# Binder variants against the U-box domain of Arabidopsis U-box domain-containing protein 38

Target sequence: QPPVEFLCPISKSVMSDPVVVSSGQTFERVCVQVCRDLNFIPKLNDDEESLPDFSNIIPNLNMKSTIDTWCDTVGVS

Starting minibinder sequence: MSREFRRVARKLRRVIREYRRRPSQMLALDMTVFFYELVGQSERDGGAGKEEVLRLLRIIAPYLSPAQLRKLRRKAREI

This is the structural model for those sequences.
Amino acid sequence: QPPVEFLCPISKSVMSDPVVVSSGQTFERVCVQVCRDLNFIPKLNDDEESLPDFSNIIPNLNMKSTIDTWCDTVGVS
Amino acid sequence: MSREFRRVARKLRRVIREYRRRPSQMLALDMTVFFYELVGQSERDGGAGKEEVLRLLRIIAPYLSPAQLRKLRRKAREI
């Protein structure tokens, strides 16, 4: 079972290209791209004031490296 | 068409079936995410599967607003 911090809050799947958005959360790049293109702001919990801000994105290389290492470790064993 | 393309296409078809049974905003989002992934895979496959991408776009088109459909058509042109 992957650690929850490796999962995209939108897709609920392990991220292959994690990106940090302006609001500070990390998502799968494709999910952010779709939300930006379609003007879609997902409500990830009942707290409306914590809506994500997709205006800027930066690759989360530390997260990607951590996820890749984890995948190699469990796949090898 | 590559094995990876077929895998993503199956995911998209499954979400379409679920949406028809019980429409939701999250399933609509999933449809568009998998469509974007399918386009990207077709690009990596040198354009293979473009006909299937366009067929699936026609299938999901009724579930999209005109603005959304325009964006997905533009995305498909990247192939």

Every structure and binding outcome here comes from computation, with nothing measured in the laboratory.

## The contact face of binder helix 2

Q: True or false: Y36R is predicted to boost the binder's affinity.

A: False; predicted affinity goes down. Binder Tyr36 lies against target Gln33, Val34 and Asp37 and hydrogen-bonds to Asp37. Arginine could in principle pair with that acid, but the variant has no reliable placement, suggesting that the ring matters. The starting design remains the template, the best design so far.

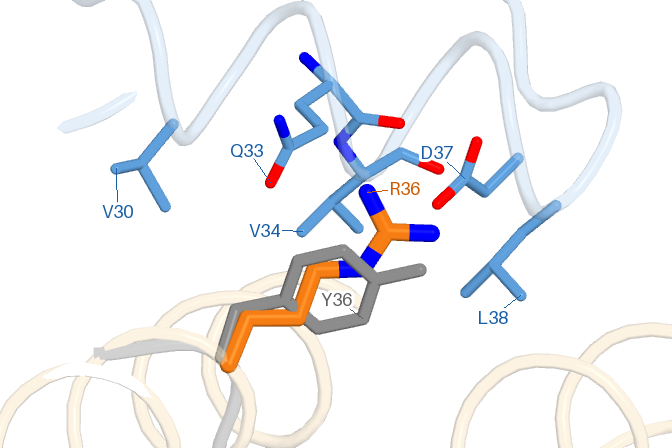
Y36R overlaid on the template's pose near target Gln33, Val34 and Asp37, with the old side chain gray, the new one orange and target residues blue. In every panel, a dashed line is a polar contact in that particular model; the text counts only contacts that most of the models share.

Q: Is L29V predicted to give a stronger binder, a weaker binder, or no change?

A: Essentially no change. Binder Leu29 touches target Ile10, Val34, Cys35 and Phe40, and the shorter valine trades Ile10 for Leu38. The binder shifts, gaining a hydrogen bond from its Lys11 to target Ser13 but losing the one from its Tyr36. These changes may offset each other, and the template keeps leucine.

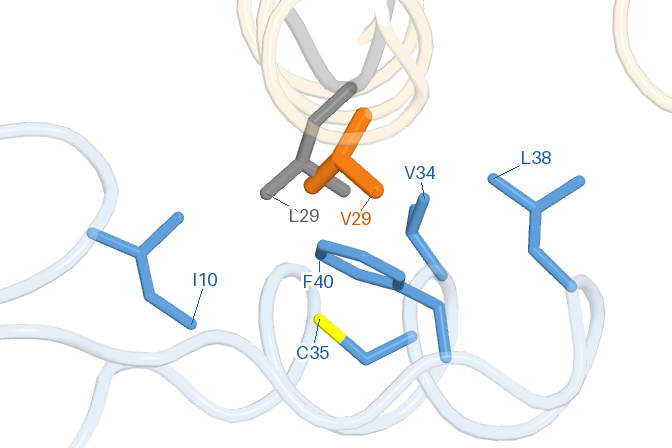
L29V among target Ile10, Val34, Cys35, Leu38 and Phe40.

## Binder helix 4 beside target Leu38

Q: Good or bad for predicted binding: K71G?

A: Good. Binder Lys71 rests on target Asp37 and Leu38, whereas glycine only grazes Leu38. Binder Thr32 and Gln68 now reach target Phe40 in place of binder Gln25, and binder Tyr36 reaches target Val30. Removing the long side chain may let the helices settle better. This variant becomes the template.

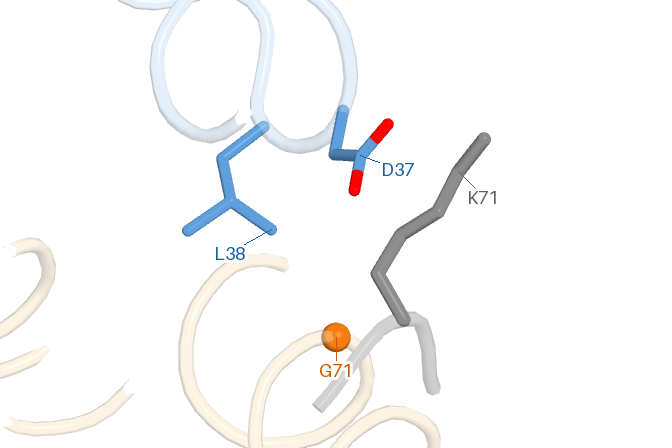
K71G beside target Asp37 and Leu38.

Q: Does L72Y do anything to modelled binding?

A: Yes, it weakens it. Binder Leu72 just brushes target Leu38, and tyrosine finds no lasting contact. The binder shifts, and its Thr32 loses target Leu38 and Phe40. The larger ring may disturb how the binder's helices fit together.

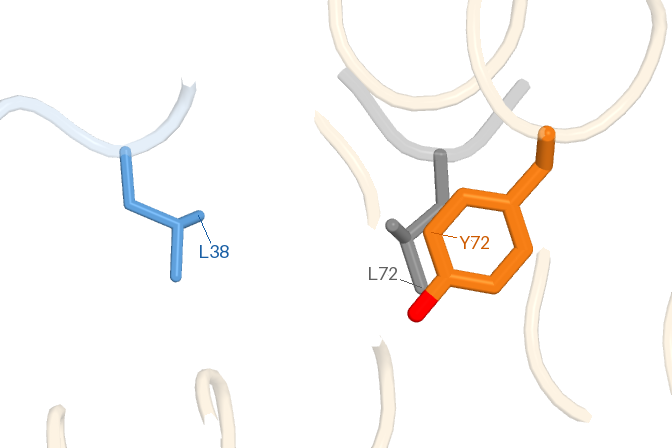
L72Y near target Leu38.

Q: Say whether G71N raises predicted binding.

A: It doesn't; it lowers it sharply. Binder Gly71 sits at the edge of target Leu38, and with asparagine no dependable complex emerges. A polar amide may be a poor neighbour for that leucine.

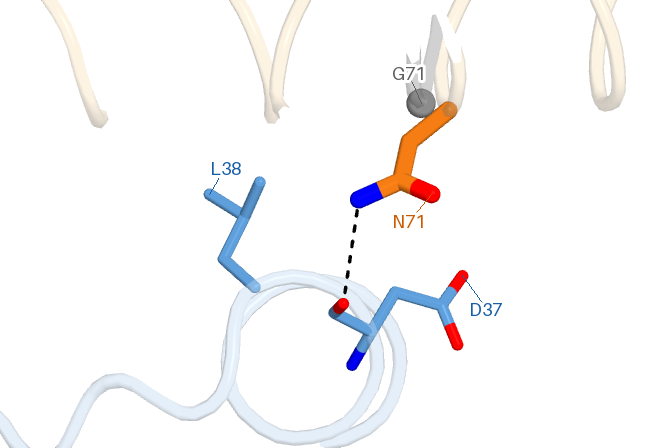
G71N beside target Asp37 and Leu38.

## Around the target helix

Q: With glycine now at binder position 71, does Y36R improve predicted binding, or is it a liability?

A: It's a severe liability. Binder Tyr36 here spans target Val30, Gln33, Val34 and Asp37, and arginine again leaves the docking uncertain. A flexible, charged chain seems a poor substitute for a flat ring with a hydroxyl.

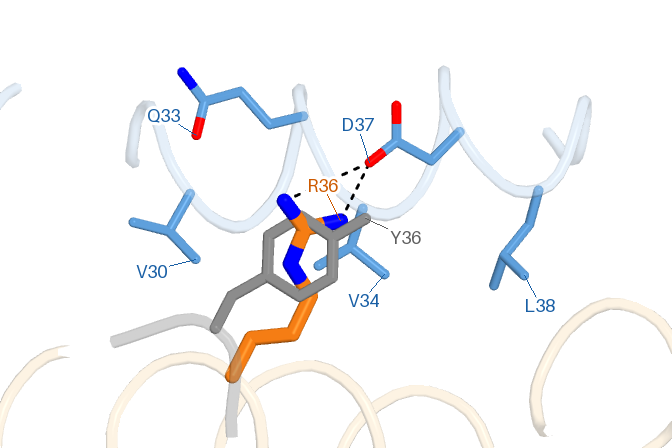
Y36R facing target Val30, Gln33, Val34 and Asp37.

Q: True or false: V33A+Y36T would boost computed affinity.

A: False; it falls steeply. In the template, binder Val33 nestles against target Cys31 and Val34, one turn from binder Tyr36. Shrinking both probably removes too much nonpolar surface, and no convincing pose remains. Neither mutation can be blamed alone.

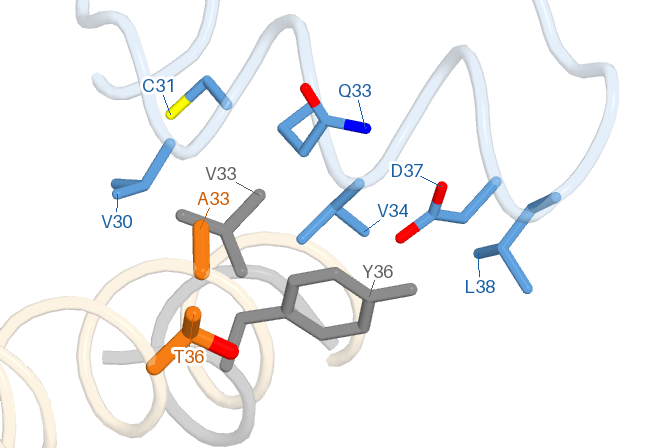
V33A+Y36T near target Val30, Cys31, Val34 and Asp37.

Q: Sort T32I by its prediction: stronger binder, weaker binder, or no change.

A: Weaker binder. Thr32, on binder helix 2, contacts target Leu38 and Phe40. Isoleucine looks chemically suited to both, but the variant cannot be placed reliably, so contacts do not explain the result.

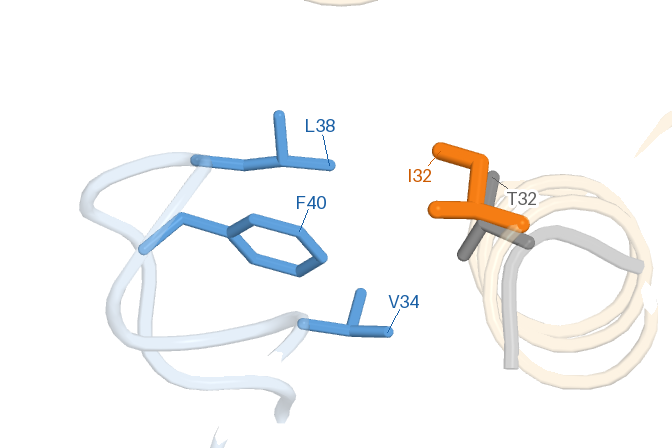
T32I beside target Val34, Leu38 and Phe40.

Q: Is L72K good or bad for modelled binding?

A: Very bad. Although binder Leu72 hardly reaches target Leu38, lysine leaves the complex poorly defined. Together with L72Y, this suggests that the leucine supports the binder's own fold.

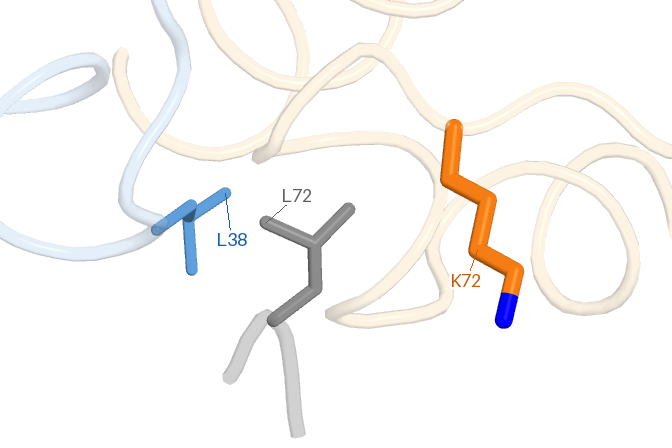
L72K overlaid on the template's pose near target Leu38.

Q: Does Y36Q affect predicted binding at all?

A: Yes, it weakens it greatly. Glutamine can form hydrogen bonds, as binder Tyr36 does with target Asp37, yet no clear binding mode appears. Polarity apparently cannot replace the ring's broad contact with the target helix.

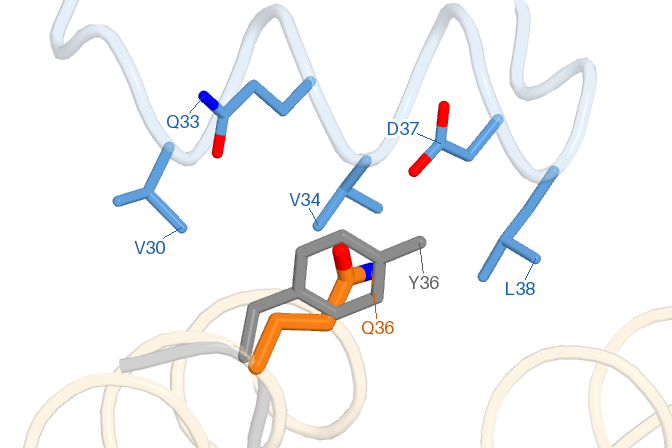
Y36Q overlaid on the template's pose near target Val30, Gln33, Val34 and Asp37.

Q: Say whether Q68V raises computed affinity.

A: It doesn't; it lowers it. Gln68, on binder helix 4, leans on target Phe40. Valine instead meets target Gln33 and Val34 in a different docking arrangement, which is presumably a poorer fit.

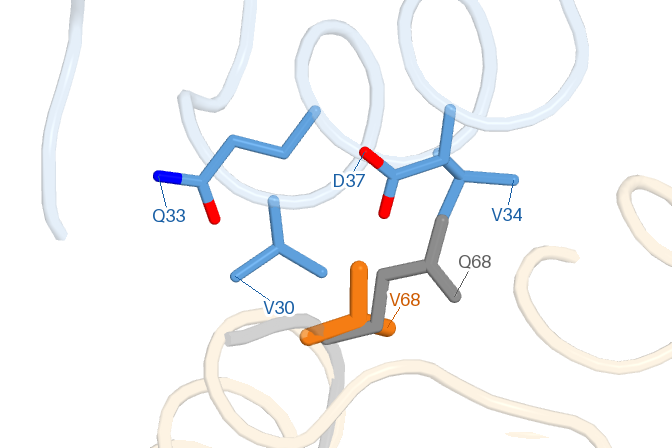
Q68V, with the template overlaid on the new pose, near target Val30, Gln33, Val34 and Asp37.

## The flanks of binder helix 2

Q: Is E37H expected to improve binding, or is it a liability?

A: It's a liability. Binder Glu37 touches target Val30 and lies near target Glu28, another negative charge. Histidine should ease that repulsion, but the pose becomes uncertain, so removing the charge appears insufficient.

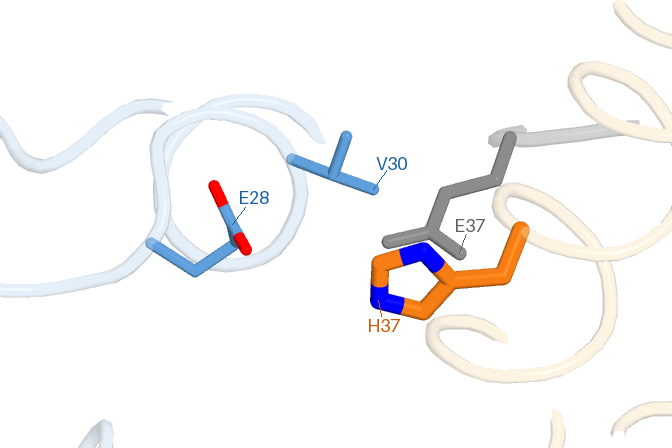
E37H beside target Glu28 and Val30.

Q: True or false: Q25E would increase predicted affinity.

A: True, it goes up. Binder Gln25 has no consistent partner in the template, while glutamate lies against target Phe40. That contact may help, though it does not explain why a negative charge is preferred. Q25E joins the template.

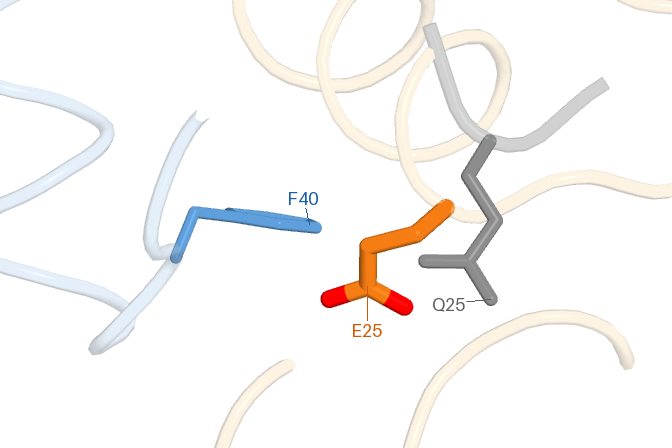
Q25E beside target Phe40.

Q: Which prediction fits E25V+L72Y: stronger binder, weaker binder, or no change?

A: A much weaker binder. In this template, binder Glu25 touches target Phe40 and binder Leu72 touches target Leu38; the variant has no trustworthy pose. L72Y is unfavorable alone on an earlier template, but the share due to E25V is unknown.

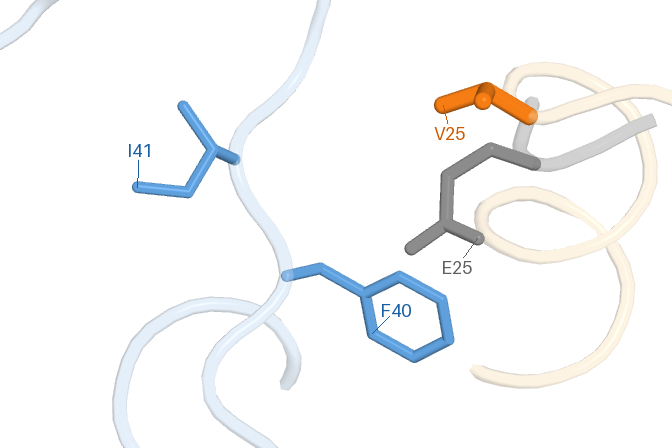
E25V overlaid on the template's pose near target Phe40 and Ile41.

Q: Good or bad for computed binding: D30R?

A: Very good. Binder Asp30 scarcely reaches target Ile10. The longer arginine hydrogen-bonds to the backbone of that loop residue and lies against target Ser11, which binder Phe34 now touches too. These gains seem to outweigh the nearby positive charge of target Lys12. D30R is carried forward.

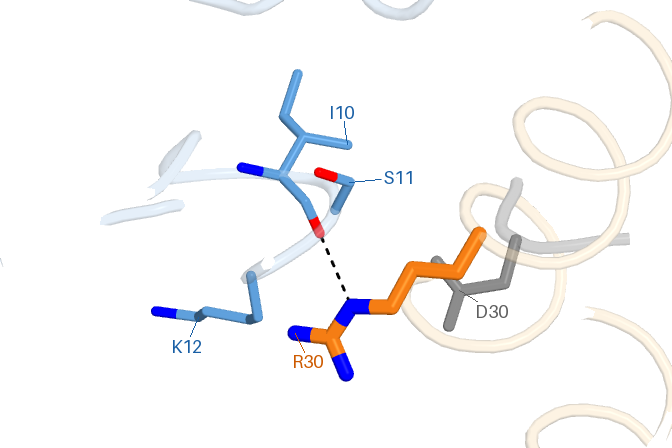
D30R beside target Ile10, Ser11 and Lys12.

Q: Does E37M do anything to predicted binding?

A: Yes, it strengthens it. Methionine keeps the contact with target Val30 and removes the repulsion with target Glu28. Its flexible, nonpolar chain probably fits here better than histidine's polar ring. Binder Arg30 is also no longer close to target Lys12. E37M enters the template.

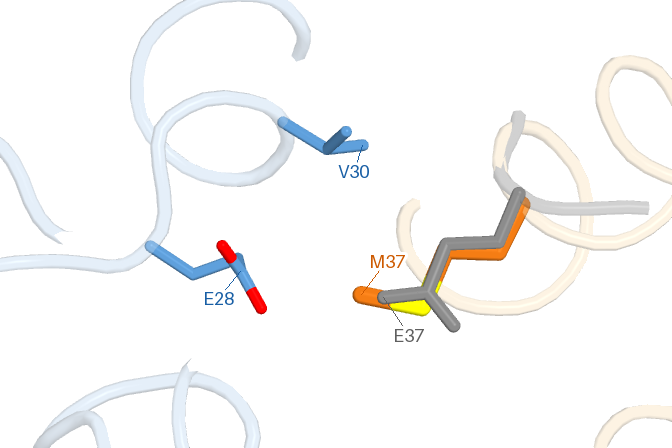
E37M beside target Glu28 and Val30.

## The nonpolar patch around target Leu38 and Phe40

Q: Say whether T32I+G71V raises modelled binding.

A: It does. Binder Ile32 keeps target Leu38 and trades target Phe40 for Val34, while binder Val71 reaches target Asp37 and Leu38. Binder Gln68 also moves onto Leu38, and enclosing that leucine may be the benefit. T32I alone is unfavorable on an earlier template, so context may matter, and neither mutation earns sole credit. Both are kept.

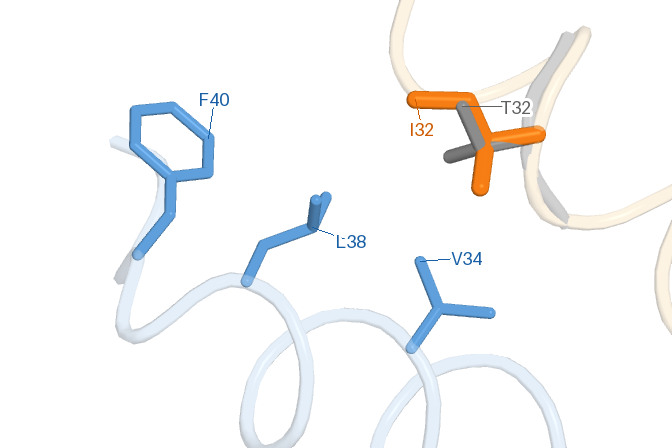
T32I among target Val34, Leu38 and Phe40.

Q: Does A48E+V71T improve predicted binding, or is it a liability?

A: Neither; it's about neutral. Binder position 48 lies in a loop and has no regular target contact with either side chain. Binder Thr71 loses target Asp37 but keeps Leu38, perhaps because it shares valine's branched shape. The template is unchanged.

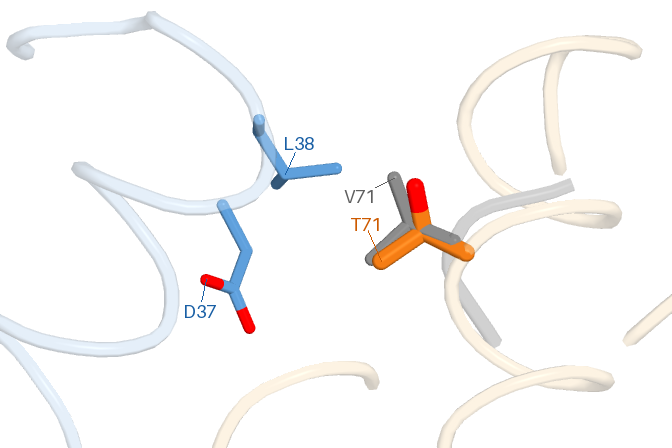
V71T beside target Asp37 and Leu38.

Q: True or false: L29W would boost modelled affinity.

A: False; it drops sharply. Binder Leu29 sits among target Ile10, Cys35, Phe40 and Pro42. Tryptophan gains target Val34 and Leu38 but loses Ile10. Binder Arg30 also loses its hydrogen bond, and binder Glu25 and Phe34 part from target Phe40 and Ser11, respectively. The bulky ring may pry the helix away from these loops, and the template keeps leucine.

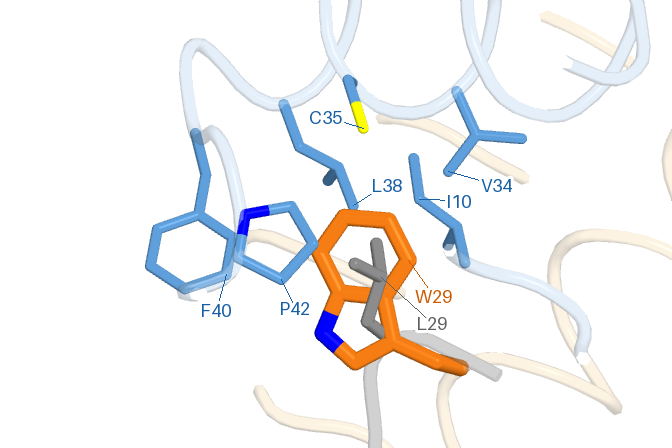
L29W among target Ile10, Val34, Cys35, Leu38, Phe40 and Pro42.

## The whole interface

The best design combines Q25E+D30R+T32I+E37M+K71V. It has a confidently modelled interface and is predicted to bind far better than the starting design.

Final sequence: MSREFRRVARKLRRVIREYRRRPSEMLALRMIVFFYMLVGQSERDGGAGKEEVLRLLRIIAPYLSPAQLRVLRRKAREI

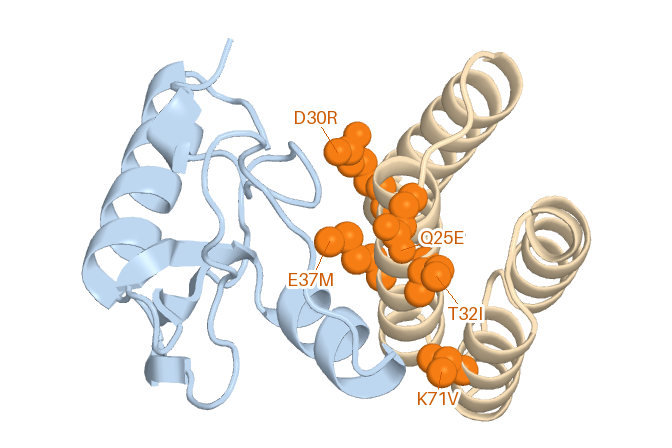
The final complex, with the target pale blue, the binder pale orange and side chains that differ from the start as orange spheres.

The predictions favor a largely nonpolar face on binder helix 2. It has a medium-sized aliphatic residue at position 29, Ile32 and Val33 against the target helix, and methionine at 37 over target Val30. Binder Tyr36 supplies both a ring and a hydrogen bond to target Asp37, and it outperforms every replacement tried. At the edges, binder Arg30 reaches the backbone of target Ile10, and binder Glu25 meets target Phe40.

On binder helix 4, the predictions favor keeping Gln68 and Leu72, with glycine at 71 or, alongside Ile32, valine or threonine. They disfavor tryptophan at binder position 29, an acid or histidine at 37, valine at 68, asparagine at 71, and tyrosine or lysine at 72.